# A helical minibinder against ribose-5-phosphate isomerase A

The starting design is a 72-residue minibinder that lays two helices against ribose-5-phosphate isomerase A from Methylorubrum populi.

Target sequence: MSAPDLKRAAAERAIPLVEDGMRLGIGTGSTAAAFIALLGERVRAGLTVTGVPTSEATRIACEREGIPLATLEELPELDLTIDGADEVDGNLRLIKGGGAALLREKIVAAASRRMVVIADASKRVETLGAFPLPVEVNLFGIGATTRAVEAAVAAAGCIGEIVRRLDKAGQPVLTDGGHALLDLRLGRIPDPEALSARLWAVPGVVEHGLFLGIADAAILAAAEGDQAVVSVLGRL

Starting binder: SDALRELRRFYARRQMELRREYLSFIAENPGLSPEDREAAFQRFAGALADLKAVYLEVKEELEEEERRRAAQ

Co-folded model of the target and the binder:
């Protein structure tokens, strides 16, 4: 007996949202990869879309699937972004950035009329923060920036360890934008809007993984026995 | 609709402008007392909250209008 493929099930439910002629923001991560594969099948069968990828990894995956691509400079207004999330709460607030693409993901989503999250249901939480919150920071002055982020965390009523992210080889991660990542192991973020403002007040912060007021819906897939059951938070 | 897309662009632009104004103010006033620095932050945070409230109100109005037109 095999567990159902929840990432594929969530991605499958998102495919009918894609219409001919759409300008798509295409997300990053394993659930987005499932969506890219399914979208590629539709494009090869005649679906006409143009995608704007959120990362180099996504660009490469889309090219392999034959999905036509543009840059955001070429296509600055998008109809729909499909992307994953590390957490989603009941008010469609997200943590993103586990895949190190949060900056481009936020920019692409902001250029879209709608953003729809696809995820397995384990990502639905009551209070954000069990997943470490990524913060993208400039390399220049990173020690000072880290101390300022510590102060911002405390001022927002949060407590936790701040860790500079390392890659598989044990080297500091460098994002597609040439920045470092700090992972804030907070456990709980009772007021995401307050924390967001405090982080934005730090000069060395480029952006953070709290996606507030950006997602319009979330498609969540859960296992029910050996079947996948899909539910929707928000409006499709 | 173009109106919803324009609203999202406006919201994103205003957030960036508010952040820029705050960071510029702090950089130009390095001798601020802790109390004055916190007051500046509170004005920035308040402006973001006001912007969000207006954004959400207008967004809901536009989405309702789209539903009404679709029902005709």
């Amino acid at each position: 007996m095999s567990a159902p493929d929840l990432k594929r099930a969530a991605a499958e439910r998102a495919i009918p949202l894609v219409e001919d002629g759409m300008r798509l923001g295409i997300g990053t991560g394993s659930t987005a990869a499932a969506f890219i594969a399914l979208l590629g099948e539709r494009v090869r069968a005649g679906l006409t879309v143009t995608g704007v990828p959120t990362s180099e990894a996504t660009r490469i995956a889309c090219e392999r699937e034959g999905i036509p691509l543009a840059t955001l400079e070429e296509l600055p207004e998008l109809d729909l972004t499909i992307d994953g999330a590390d957490e989603v709460d009941g008010n469609l607030r997200l943590i993103k950035g586990g895949g190190a693409a949060l900056l481009r993901e936020k920019i692409v989503a902001a250029a879209s009329r709608r953003m729809v999250v696809i995820a397995d249901a384990s990502k639905r939480v009551e209070t954000l923060g069990a997943f470490p919150l990524p913060v993208e920071v400039n390399l220049f002055g990173i020690g000072a920036t880290t101390r300022a982020v510590e102060a911002a965390v405390a001022a927002a009523g949060c407590i936790g360890e701040i860790v500079r992210r390392l890659d598989k080889a044990g080297q500091p991660v460098l994002t597609d934008g040439g920045h470092a990542l700090l992972d804030l192991r907070l456990g709980r973020i009772p007021d995401p809007e307050a924390l967001s403002a405090r982080l934005w007040a730090v000069p060395g912060v480029v952006e953070h993984g709290l996606f507030l007021g950006i997602a319009d819906a979330a498609i969540l897939a859960a296992a029910e026995g050996d079947q996948a059951v899909v539910s929707v938070l928000g409006r499709l | 609709s173009d109106a919803l897309r324009e609203l999202r662009r406006f919201y994103a632009r205003r957030q960036m402008e508010l952040r820029r104004e705050y960071l510029s103010f702090i950089a130009e006033n390095p001798g601020l007392s802790p109390e004055d620095r916190e007051a500046a932050f509170q004005r920035f945070a308040g402006a973001l909250a006001d912007l969000k409230a207006v954004y959400l109100e207008v967004k809901e109005e536009l989405e309702e209008e789209e539903r009404r037109r679709a029902a005709q």

Residues named here with numbers above 72 belong to the target, and the rest to the binder. At one end of the interface, both binder helices gather around the target's Trp200 and Ala201. At the other, charged side chains meet Glu77, Asp79, Arg113 and Asp216.

All structures and effects on binding are computed, not measured. Each trial is compared with the parent sequence, the best design up to that point.

## The second helix and its neighbours

Trial 1 makes E60L in the second helix, where Glu60 grazes the target's Arg235. The mutant is predicted to engage the target about as tightly as the parent sequence, which is retained. Leu60 finds no steady partner, suggesting that this edge position contributes little.

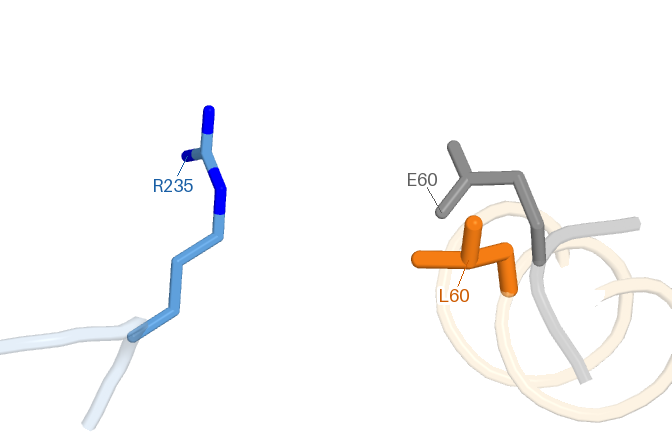
E60L beside the target's Arg235, with the old side chain gray, the new one orange and target residues blue. These views use one predicted model apiece and draw its polar contacts as dashes; the description keeps to bonds found in a majority of the models.

Trial 2 combines L4M, L23K and K59S. Leu4 rests on Arg113, Leu23 lies against Ala201 and Pro203, and Lys59 forms a salt bridge with Asp216. In the model, this looks like a large step backward, with no reliable placement of the binder. A charge on a nonpolar patch and a lost ion pair are both plausible causes.

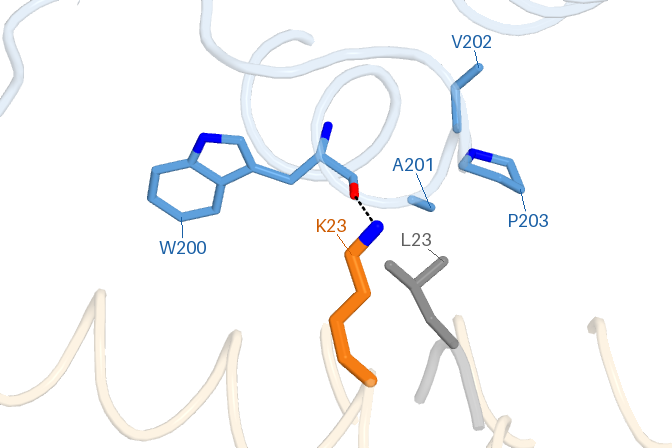
L23K with the target's Trp200, Ala201, Val202 and Pro203.

Trial 3 changes only the partner of Asp216, with K59Y. Computed affinity declines sharply. Tyr59 hydrogen-bonds to Asp216, but the Arg5–Asp79 salt bridge and the packing of Leu48 on Trp200 disappear. A bulky neutral ring seems a poor substitute for a flexible cation here.

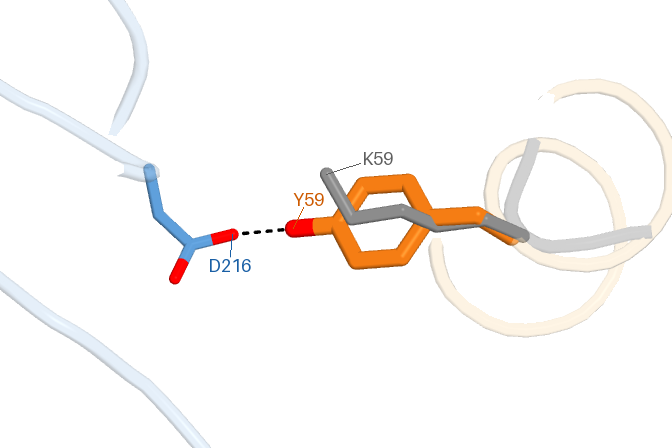
K59Y with the target's Asp216.

Trial 4 introduces Y22L, K52R and E66M. Tyr22 sits against Ala201, while Lys52 and Glu66 form salt bridges with Glu193 and Arg113, respectively. Predicted binding is about as tight as before, and the parent sequence stays. Leu22 still covers Ala201, Arg52 merely leans on Glu193, and Met66 brushes Arg113. Both salt bridges appear dispensable, although new packing between Arg67 and Arg235 may compensate.

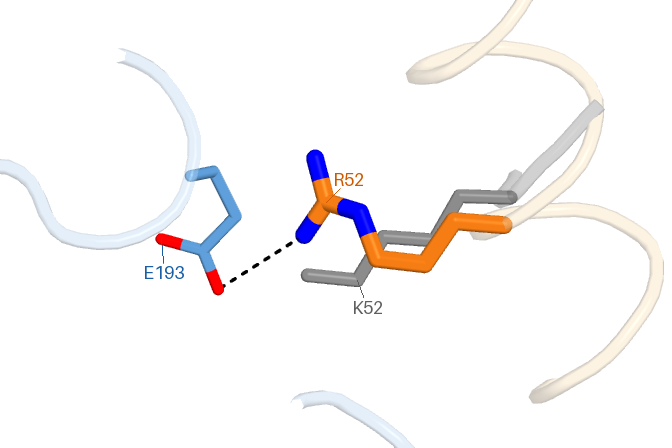
K52R with the target's Glu193.

## Around the target's Trp200

Trial 5 makes Q15Y, R19I and F41I. Gln15 and Arg19 both lie against Trp200, and Arg19 also hydrogen-bonds to the backbone of Trp200, Val202 and Val205. Phe41 covers Ala197, Arg198 and Ala201. The mutant looks much worse in the prediction, and its position is uncertain. Isoleucine cannot donate side-chain hydrogen bonds, though any of the mutations could contribute.

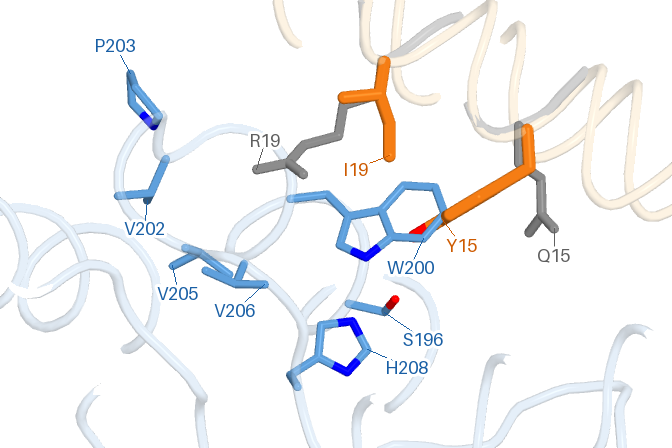
R19I and Q15Y, overlaid on the earlier design's pose, near the target's Trp200, Val202 and Val205.

Trial 6 brings together S1T, F41V and F44T. Ser1 skims Arg113, Phe41 spans the patch from Ala197 to Ala201, and Phe44 meets Trp200. In silico, affinity falls far below that of the parent sequence, and no dependable arrangement emerges. Replacing both rings with small β-branched side chains probably strips away nonpolar contact and may weaken the helix.

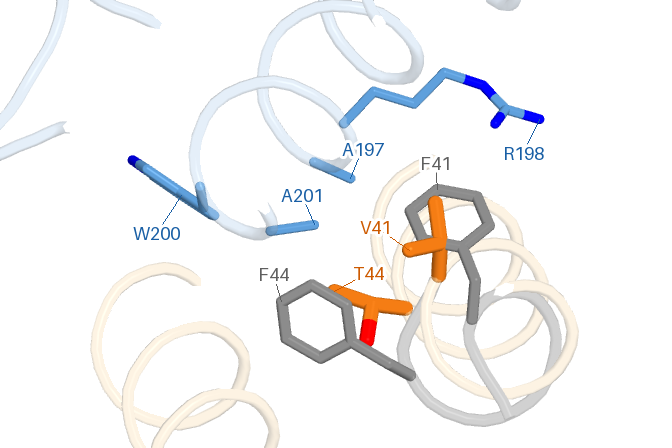
F41V and F44T with the target's Ala197, Arg198, Trp200 and Ala201.

Trial 7 tests R19K, A45Y and E60Y. Arg19 bonds to the backbone around Trp200, whereas Ala45 and Glu60 only graze Ala197 and Arg235, respectively. This binder is expected to engage far less tightly, and it cannot be placed with confidence. Lysine keeps the charge without arginine's spread of hydrogen-bond donors, and the tyrosines might also crowd the interface.

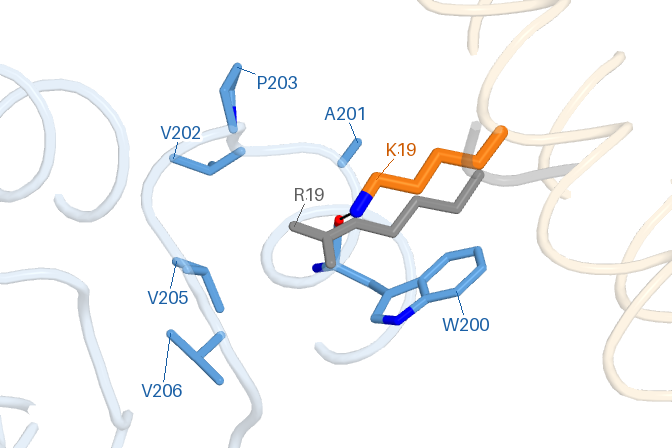
R19K with the target's Trp200, Val202 and Val205.

Trial 8 makes K52Q, changing the lysine paired with Glu193. The modelled mutant looks like an improvement and becomes the parent sequence. Gln52 lightly touches Glu193, Leu212 and Gly213. Elsewhere, Arg5 gains a hydrogen bond to the backbone of Leu78, and Arg67 settles against Arg235. An exposed salt bridge often barely repays the cost of shedding water, so a neutral amide may fit more easily than lysine or arginine.

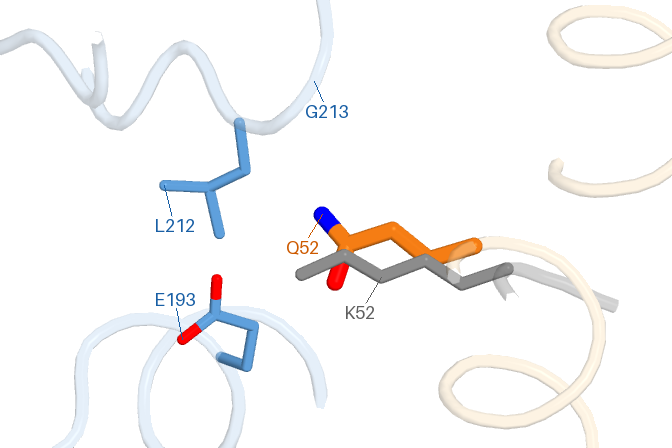
K52Q with the target's Glu193, Leu212 and Gly213.

Trial 9 makes L48F, where Leu48 nestles against Ala197 and Trp200. Computed affinity drops steeply. Phe48 keeps Trp200 but loses Ala197. Farther off, Arg5 lets go of Leu78 and Asp79, and Arg8 loses its bond to the Ile214 backbone. The larger ring probably shifts the whole binder.

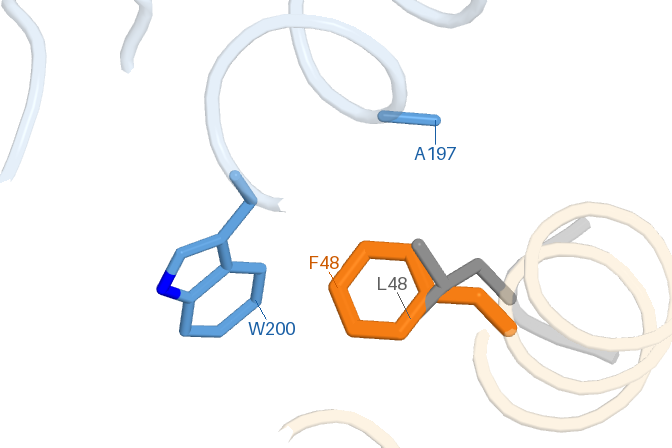
L48F with the target's Ala197 and Trp200.

## Along the first helix

Trial 10 combines R8Y, R19H and L48S. Arg8 bonds to the backbone of Ser112 and Ile214 and pairs with Asp216, Arg19 bonds to the backbone around Trp200, and Leu48 contacts Ala197 and Trp200. The mutant is predicted to bind much less tightly, with no settled orientation. Both ends of the interface change at once, so the loss cannot be assigned to one mutation.

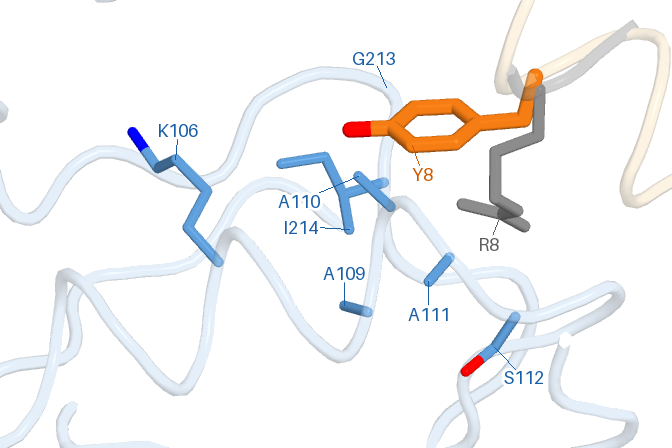
R8Y, overlaid on the earlier design's pose, near the target's Ala110, Ser112 and Ile214.

Trial 11 introduces E6D, L7N and R9Q. Glu6 sits near the like-charged Glu77, Leu7 has no steady target contact, and Arg9 forms a salt bridge with Glu77. By prediction this is a step forward, and all three mutations enter the parent sequence. Asp6 and Asn7 make no lasting contact, while Gln9 brushes Pro76, Glu77, Ala110 and Ala111. Tyr11 gains a hydrogen bond to the Leu212 backbone. Reduced repulsion from Glu77 may help, but no single mutation can take the credit.

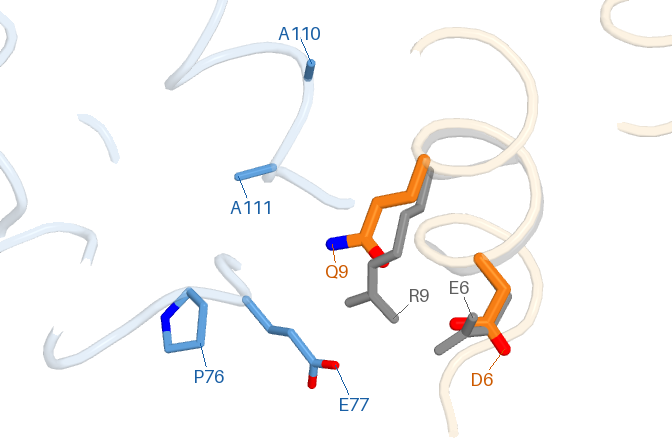
R9Q and E6D with the target's Pro76, Glu77, Ala110 and Ala111.

Trial 12 makes Q9N, Q15M and L56A. Gln9 skims the surface around Glu77, Gln15 rests on Trp200, and Leu56 grazes Gly213. In silico, affinity declines greatly. Met15 still meets Trp200, but Asn9 and Ala56 lose touch with the target, and both Asp2 and Leu4 leave Arg113. The shorter side chains may remove light supports that steady the binder.

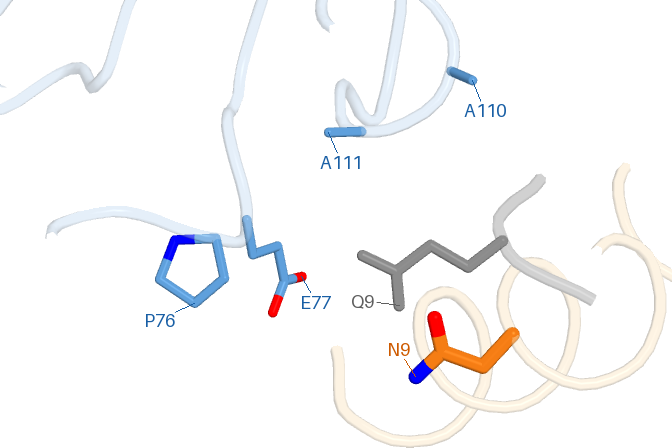
Q9N with the target's Pro76, Glu77, Ala110 and Ala111.

## The target's backbone from Trp200 to Val205

Trial 13 joins R19K, L23F and Y55F. Arg19 bonds to this stretch of backbone, Leu23 covers Ala201 and Pro203, and Tyr55 hydrogen-bonds to the backbone of Gly213. Modelled engagement is far weaker than in the parent sequence. Lys19 only brushes Trp200, Val205 and Val206, and Met16 loses its contact with Trp200. Phe23 extends its packing to Val202, while Phe55 stays against Gly213 without a hydroxyl to bond with. The lost hydrogen bonds probably outweigh the added packing.

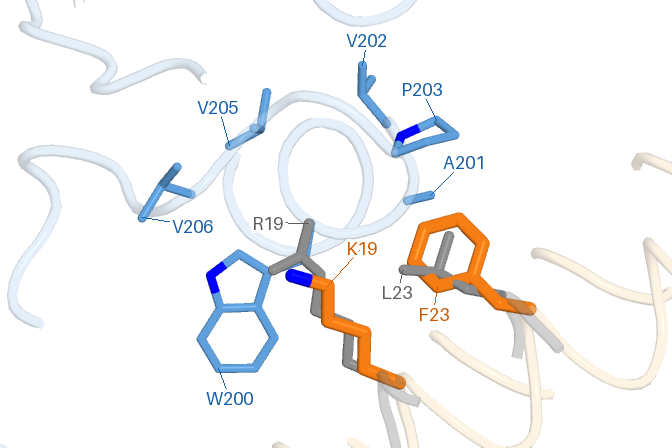
R19K and L23F with the target's residues from Trp200 to Pro203, plus Val205 and Val206.

Trial 14 makes R19F alone, exchanging the backbone-binding arginine for an aromatic ring. It looks like a major setback in the model, which finds no trustworthy pose. Phenylalanine could pack against tryptophan, but it would leave the nearby carbonyl oxygens without a donor.

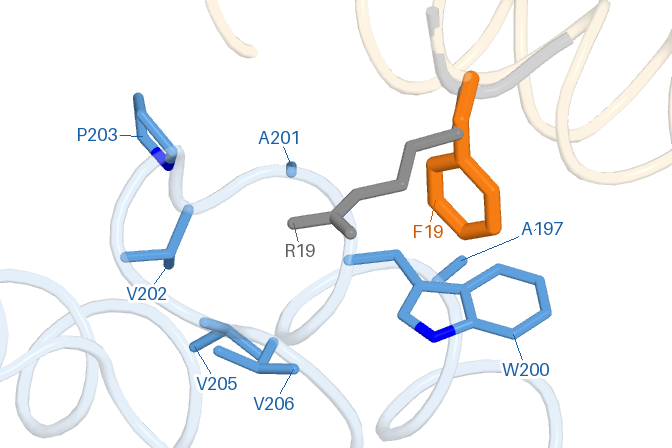
R19F, overlaid on the earlier design's pose, near the target's Trp200, Val202 and Val205.

Trial 15 replaces the same arginine with an amide, R19Q. Computed affinity declines, though less than with phenylalanine. Gln19 keeps both the packing and the backbone bond at Trp200, but loses Val202 and Val205. Met16 leaves Trp200 and Asp2 leaves Arg113, and new salt bridges from Glu60 to Arg235 and Glu63 to Arg114 do not make up the difference. Glutamine apparently does part of arginine's job.

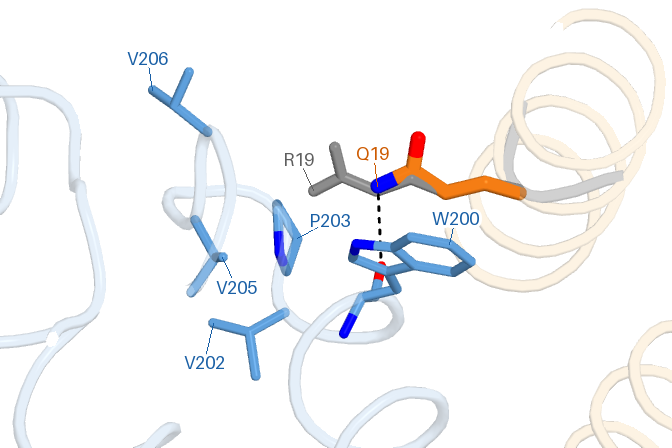
R19Q with the target's Trp200, Val202 and Val205.

Trial 16 puts a small hydroxyl side chain at that position, with R19S. The binder is predicted to hold the target far less tightly. Ser19 scarcely reaches Trp200, and Met16 again loses contact with it. The site seems to require length as well as hydrogen-bond donors.

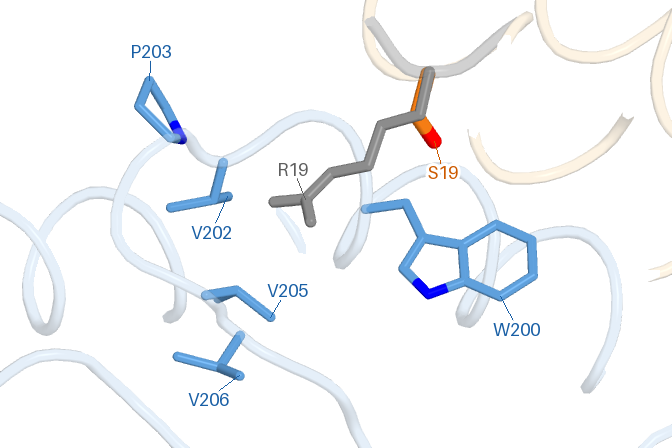
R19S with the target's Trp200, Val202 and Val205.

Trial 17 makes R8E, M16E and L23E. Arg8 contacts Ala110, Ser112, Ile214 and Asp216, Met16 lies on Trp200, and Leu23 covers Ala201 and Pro203. The computed result looks like a long step backward, with no credible placement. Glu8 would face Asp216 and backbone carbonyls, while the other glutamates would put charge on nonpolar surface, and each could be costly.

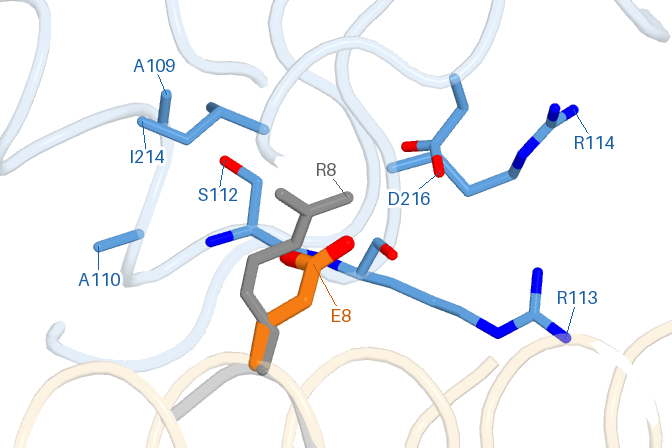
R8E, overlaid on the earlier design's pose, near the target's Ser112, Ile214 and Asp216.

## The interface as a whole

The best design comes from trial 11 and carries E6D, L7N, R9Q and K52Q. It is predicted to bind far better than the starting design, with a confidently modelled interface.

Final binder: SDALRDNRQFYARRQMELRREYLSFIAENPGLSPEDREAAFQRFAGALADLQAVYLEVKEELEEEERRRAAQ

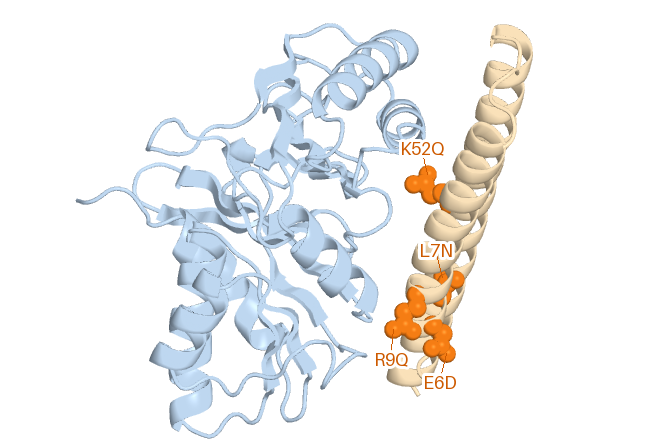
The final complex, with the target pale blue, the binder pale orange and side chains that differ from the start as orange spheres.

The predictions favor a binder that pairs donors with the target's backbone and fits closely around Trp200. Single mutations make the clearest case for Arg19 against the Trp200–Val205 backbone, leucine rather than phenylalanine at position 48, and Lys59 opposite Asp216. Combined mutations suggest, less firmly, keeping Arg8 near Ser112, Ile214 and Asp216, Tyr55 at Gly213, and nonpolar side chains at positions 16, 23, 41 and 44.

At the rim, the predictions favor neutral glutamine at position 52 and, alongside its companion mutations, at position 9, even at the cost of salt bridges. They weigh against shortening Arg19 or removing its donors, adding rings at positions 48 or 59, and placing charge on the nonpolar surface around Trp200, Ala201 and Pro203.